Substitutions in an antibody Fv against an ACT domain-containing protein

Our target was an ACT domain-containing protein from Eubacteriales: MAIRQVSVFVENRPGKLHETLKMIADSGLNIRALSIAETKDFGILRLITSDTPKTIEVLSKESIINTTTVIAAKLEDRVGALCYVLDFLAQAEVNIEYIYAFTASEDFGAYVVIRVDDAQKAEEVLKAHNIPTLCEDDIKDI

We started from this Fv, with VH and VL each numbered sequentially: VH: EVQLVESGGGLIQPGGSLRLSCAASGLTLSSNWMHWVRQAPGKGLEWVSVLYTSGNADYADSVKGRFTISRNNSKNTLYLQMNSLRAEDTAIYYCARLARGGLDSWGQGTLVTVSS VL: DIQMTQSPSSVSASVGDRVTITCRASQGDSNYVAWYQQKPGKAPQLLIYATYLLESGVPPRFSGSGSGTDFTLTITSLQPEDFASYYCQQVDEGLRLTFGGGTKVEIK

Nothing here was measured; every structure and every effect on binding is a prediction.

With VH S31N, the first variant was predicted to match its parent as a binder. In CDR-H1, Ser31 had hydrogen-bonded to target Arg13, whereas asparagine only brushed Arg13 and Glu11. Some VL contacts with target Ile56, Thr67 and Thr69 also disappeared, at no evident cost. We kept the parent.

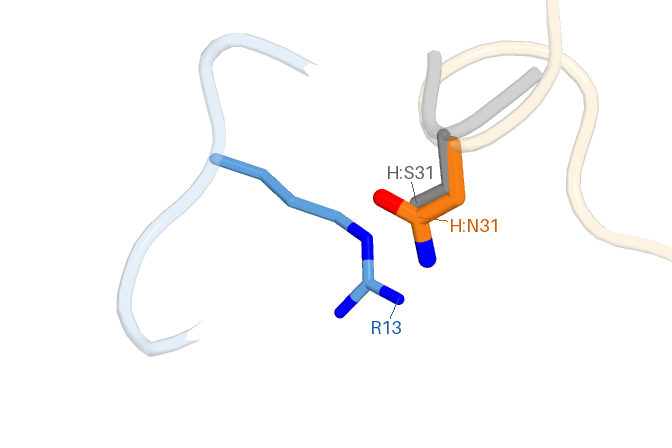
VH S31N beside target Arg13, with the old side chain gray, the new one orange and the target blue. Here and below, any dashes link polar atoms that lie close in one sampled model; the text counts only contacts that most of the models share.

Introducing VH G101L and VL Y52E gave us a steep decline in predicted binding. Gly101 in CDR-H3 had grazed target Ile64, and Tyr52 in CDR-L2 had grazed target Ile56. The variant could not be placed reliably, so crowding by leucine, or a charge beside a hydrophobic residue, remained guesses. Both substitutions were dropped.

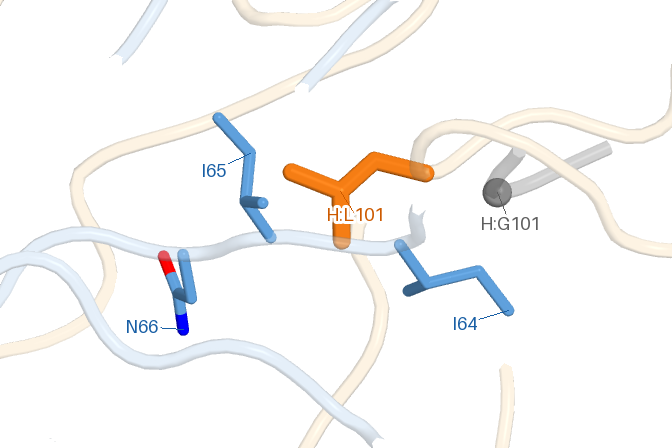
VH G101L with target Ile64, Ile65 and Asn66.

The likely effect of VL Y32L with VL G94M was that predicted binding got much stronger. In CDR-L1, Tyr32 had rested against target Ile56, Asn66 and Thr67. Leucine lay along the strand from Ile65 to Thr67 and made a backbone hydrogen bond to Asn66. In CDR-L3, Met94 pressed against target Phe42, which glycine had hardly reached. A closer fit to the strand and better burial of that ring may both have helped, but we could not divide the credit. This variant became the parent.

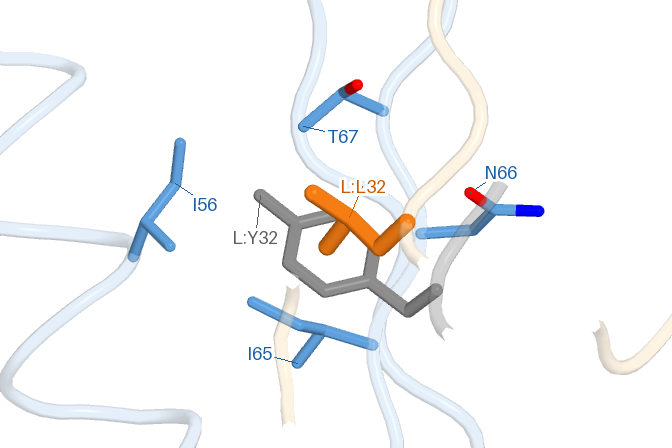
VL Y32L with target Ile56, Ile65, Asn66 and Thr67.

Within the binder, VH S54T did not appreciably alter predicted affinity. Threonine retained the hydroxyl at this CDR-H2 position and, like serine, sat against target Asp41 and hydrogen-bonded to it. The extra methyl group seemed to add nothing, so serine stayed.

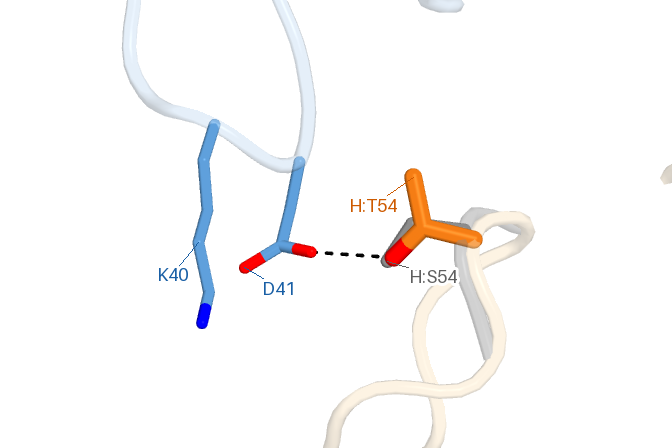
VH S54T beside target Lys40 and Asp41.

The outcome of VH L98E with VL L32R was a large predicted loss of target engagement. Leu98 in CDR-H3 had covered target Ile64, and VL Leu32 the adjoining strand. No dependable bound structure emerged, but both substitutions put a charge where a hydrophobic side chain had fitted, and stripping water from those charges was plausibly costly. We kept both leucines.

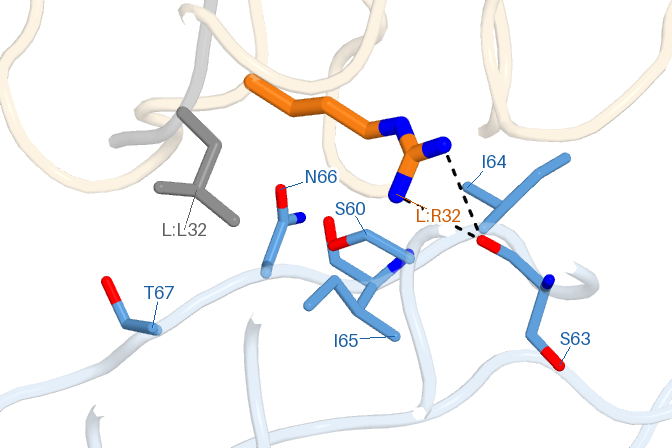
VL L32R with target Ser60 and the stretch from Ser63 to Thr67.

With VL N31G and VL E93N in place, the variant was predicted to outperform the parent. Before and after, position 31 in CDR-L1 only skimmed target Asn66 and Thr67, as position 93 in CDR-L3 did target Phe9, Phe42 and Ile44. VL Ser30 even lost its packing, so the contacts did not explain the gain. Removing a charge near hydrophobic residues may have helped, or glycine may have relaxed its loop. Both substitutions went forward.

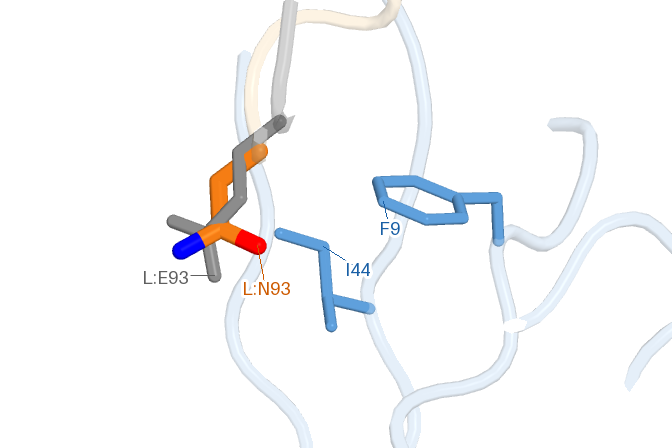
VL E93N near target Phe9 and Ile44.

Introducing VH R100H and VL A50K brought a sharp decline in predicted binding. Arg100 in CDR-H3 had leaned on target Lys61 and Glu62, while Ala50 in CDR-L2 just reached target Ile56 and Ser60. Without a trustworthy structure of the variant, we could only suspect that histidine lost useful contact or that a long, charged lysine fitted poorly beside the target helix. Neither was retained.

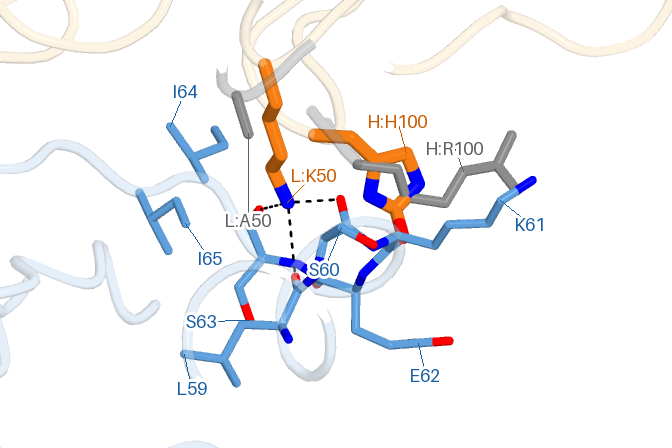
VH R100H and VL A50K with the target stretch from Leu59 to Ile65.

The expected effect of VL V91F was that binding got stronger. Valine, in CDR-L3, had offered just a backbone hydrogen bond to target Asn66. Phenylalanine preserved that bond and settled against target Phe9, Ile64 and Asn66, while VH Trp33 gained contact with target Phe42. Here we could credit a single substitution, whose larger ring probably filled hydrophobic space that valine left open. This became the new parent.

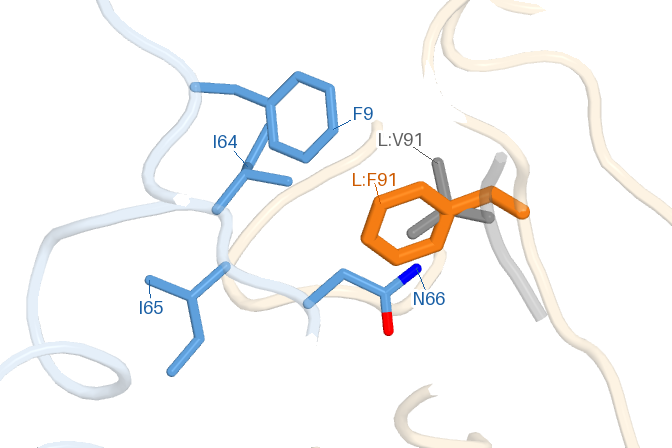
VL V91F with target Phe9, Ile64, Ile65 and Asn66.

Together, VL S30D and VL L53K left predicted affinity about where it was. In CDR-L1, Asp30 turned faint contacts into a salt bridge with target Arg4 and backbone hydrogen bonds to Arg4 and Thr67. In CDR-L2, Lys53 replaced leucine's packing against target Glu57 with another salt bridge. Such pairs may barely repay the cost of displacing water, and we stayed with the parent.

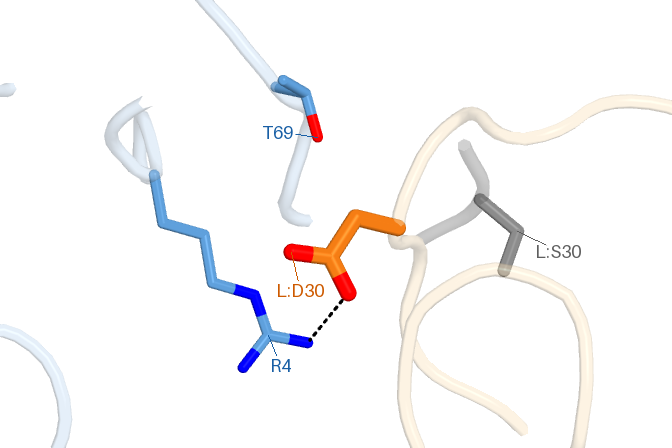
VL S30D with target Arg4 and Thr69.

For VH D58A, the computed outcome was essentially no change in engagement. Neither aspartate nor alanine at this CDR-H2 position made lasting contact with the target, which probably explained the indifference, although VL Asp29 stopped packing against target Thr69. VH Asp58 remained.

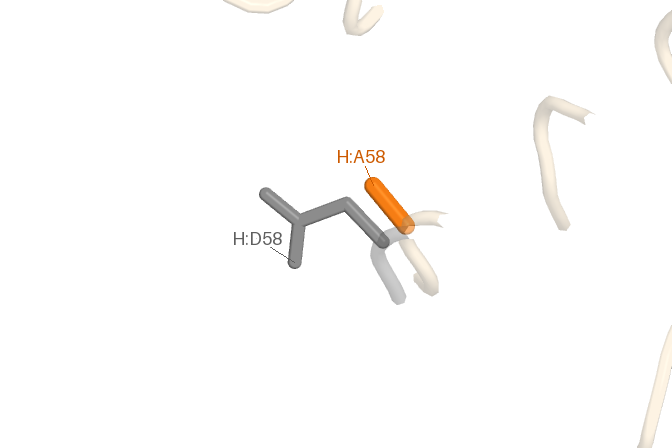
VH D58A, with no target residue close enough to be drawn.

With VL L32I and VL F91R, the parent was predicted to be the better binder. Isoleucine still met target Asn66 and Thr67 but gave up leucine's contacts with Ile56 and Ile65 and its backbone hydrogen bond to Asn66. Arginine stayed on target Ile64 and added hydrogen bonds to Asn66 and the Ile65 backbone, yet no longer covered Phe9. The new polar bonds apparently failed to offset the lost hydrophobic packing. We discarded both substitutions.

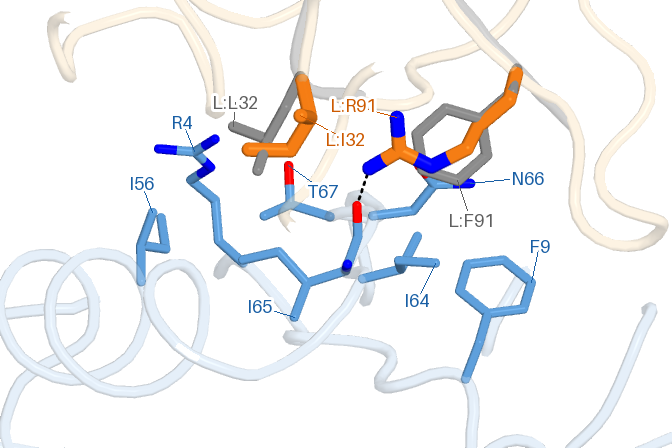
VL L32I and VL F91R with target Arg4, Phe9, Ile56 and the stretch from Ile64 to Thr67.

Introducing VH N56G and VL F91W produced no real shift in modelled binding. In CDR-H2, glycine surrendered asparagine's hydrogen bond and close contact with target Asp41. Tryptophan kept a ring against target Phe9 and Ile64 and added hydrogen bonds to Asn66 and the Ile65 backbone, while some packing elsewhere fell away. Either both substitutions were tolerated or their effects cancelled. The parent stood.

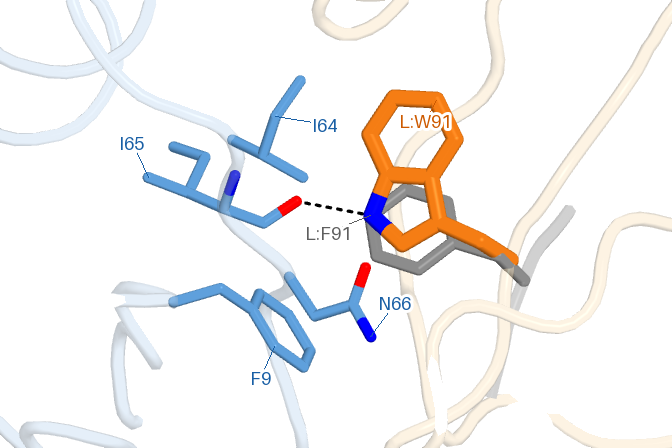
VL F91W with target Phe9, Ile64, Ile65 and Asn66.

The predicted effect of VH Y52H with VH R100H was that binding got neither stronger nor weaker. His52 in CDR-H2 lay against target Asp41 and Phe42, as tyrosine had. Arg100 had by now been resting on target Ser60 and Lys61; His100 kept the Lys61 contact and hydrogen-bonded to the Ser60 backbone. Its tolerance here pointed to VL A50K as the likelier cause of the earlier collapse, though the parent had since changed. We adopted neither histidine.

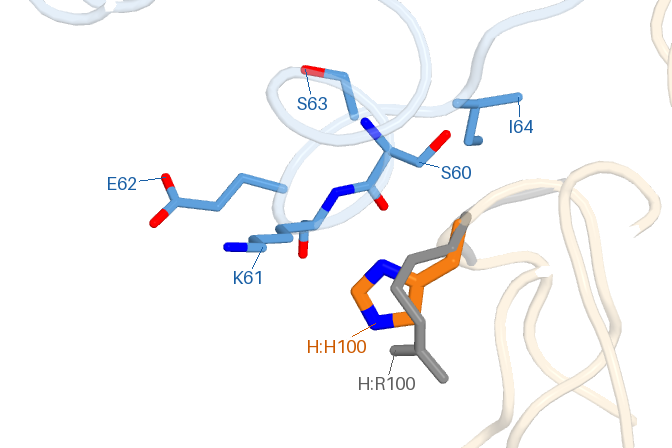
VH R100H with the target stretch from Ser60 to Ile64.

Within the binder, VH W33L and VL M94S did not noticeably alter computed affinity. Trp33 in CDR-H1 had spanned target Phe9, Glu11, Phe42 and Ile64, and leucine held only Ile64. VL Ser94 scarcely reached target Phe42, which methionine had covered. The contacts did not explain why this cost so little, but the result hinted that VL Y32L mattered more than VL G94M in their shared gain. We again kept the parent.

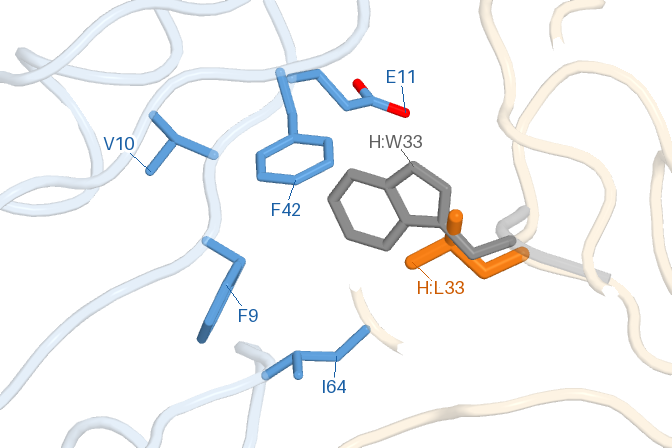
VH W33L with target Phe9, Val10, Glu11, Phe42 and Ile64.

The outcome of VH S31R with VH G101V was no appreciable change in predicted engagement. VH Ser31 had only brushed target Glu11; arginine lay against target Arg13, where repulsion may have offset the added contact. VH Val101 grazed target Ile65 much as glycine had grazed Ile64, and VL Asp29 loosened its hold on target Thr69. A modest side chain thus seemed acceptable at VH position 101, but neither substitution went forward.

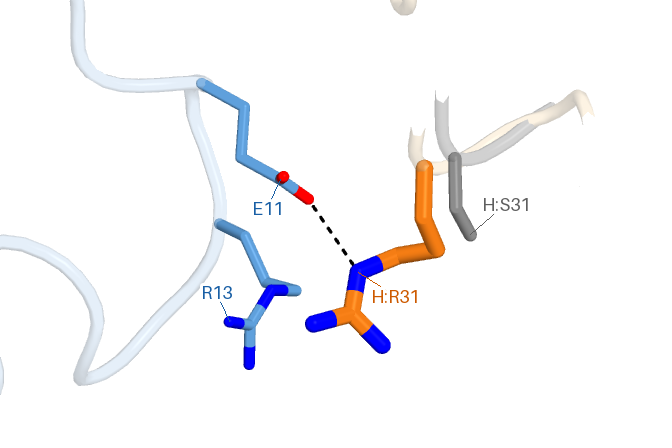
VH S31R beside target Glu11 and Arg13.

The best design overall carried VL N31G, Y32L, V91F, E93N and G94M, with VH unchanged. It was predicted to bind far better than the start, through a confidently modelled interface, and its sequence was: VH: EVQLVESGGGLIQPGGSLRLSCAASGLTLSSNWMHWVRQAPGKGLEWVSVLYTSGNADYADSVKGRFTISRNNSKNTLYLQMNSLRAEDTAIYYCARLARGGLDSWGQGTLVTVSS VL: DIQMTQSPSSVSASVGDRVTITCRASQGDSGLVAWYQQKPGKAPQLLIYATYLLESGVPPRFSGSGSGTDFTLTITSLQPEDFASYYCQQFDNMLRLTFGGGTKVEIK

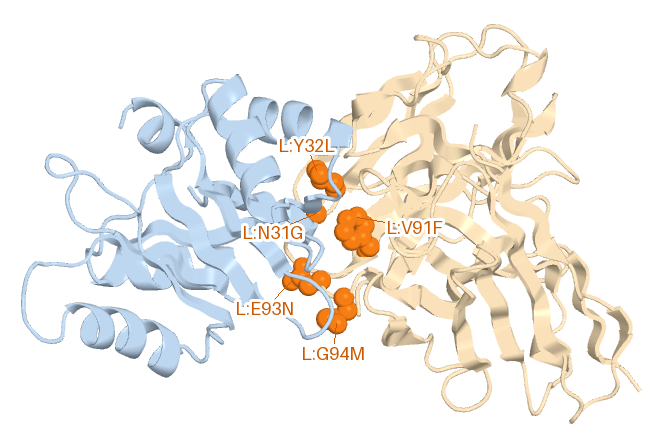
The whole final complex, with the target pale blue, the binder pale orange and the side chains that differ from the start as orange spheres.

So what did this target want from a binder? The predictions favored hydrophobic cover for target Phe9, Phe42 and Ile64 and a close fit along the strand from Ile65 to Thr67. That meant an aromatic ring at VL position 91 and leucine at VL position 32, each with a backbone hydrogen bond to target Asn66, supported by VH Leu98 and VL Leu95. VH Trp33 and VL Met94 shared that surface but tolerated smaller replacements, and VL Gly31 and Asn93 were favored as a pair. Around this core, VH Ser54 and Asn56 offered hydrogen bonds to target Asp41, and VL Asp29 paired with target Arg115, while extra salt bridges brought no clear gain. What the predictions disfavored, always in paired substitutions, was new charge beside the target's hydrophobic residues: at VL positions 32 and 91, at VH position 98, and possibly at VL positions 50 and 52.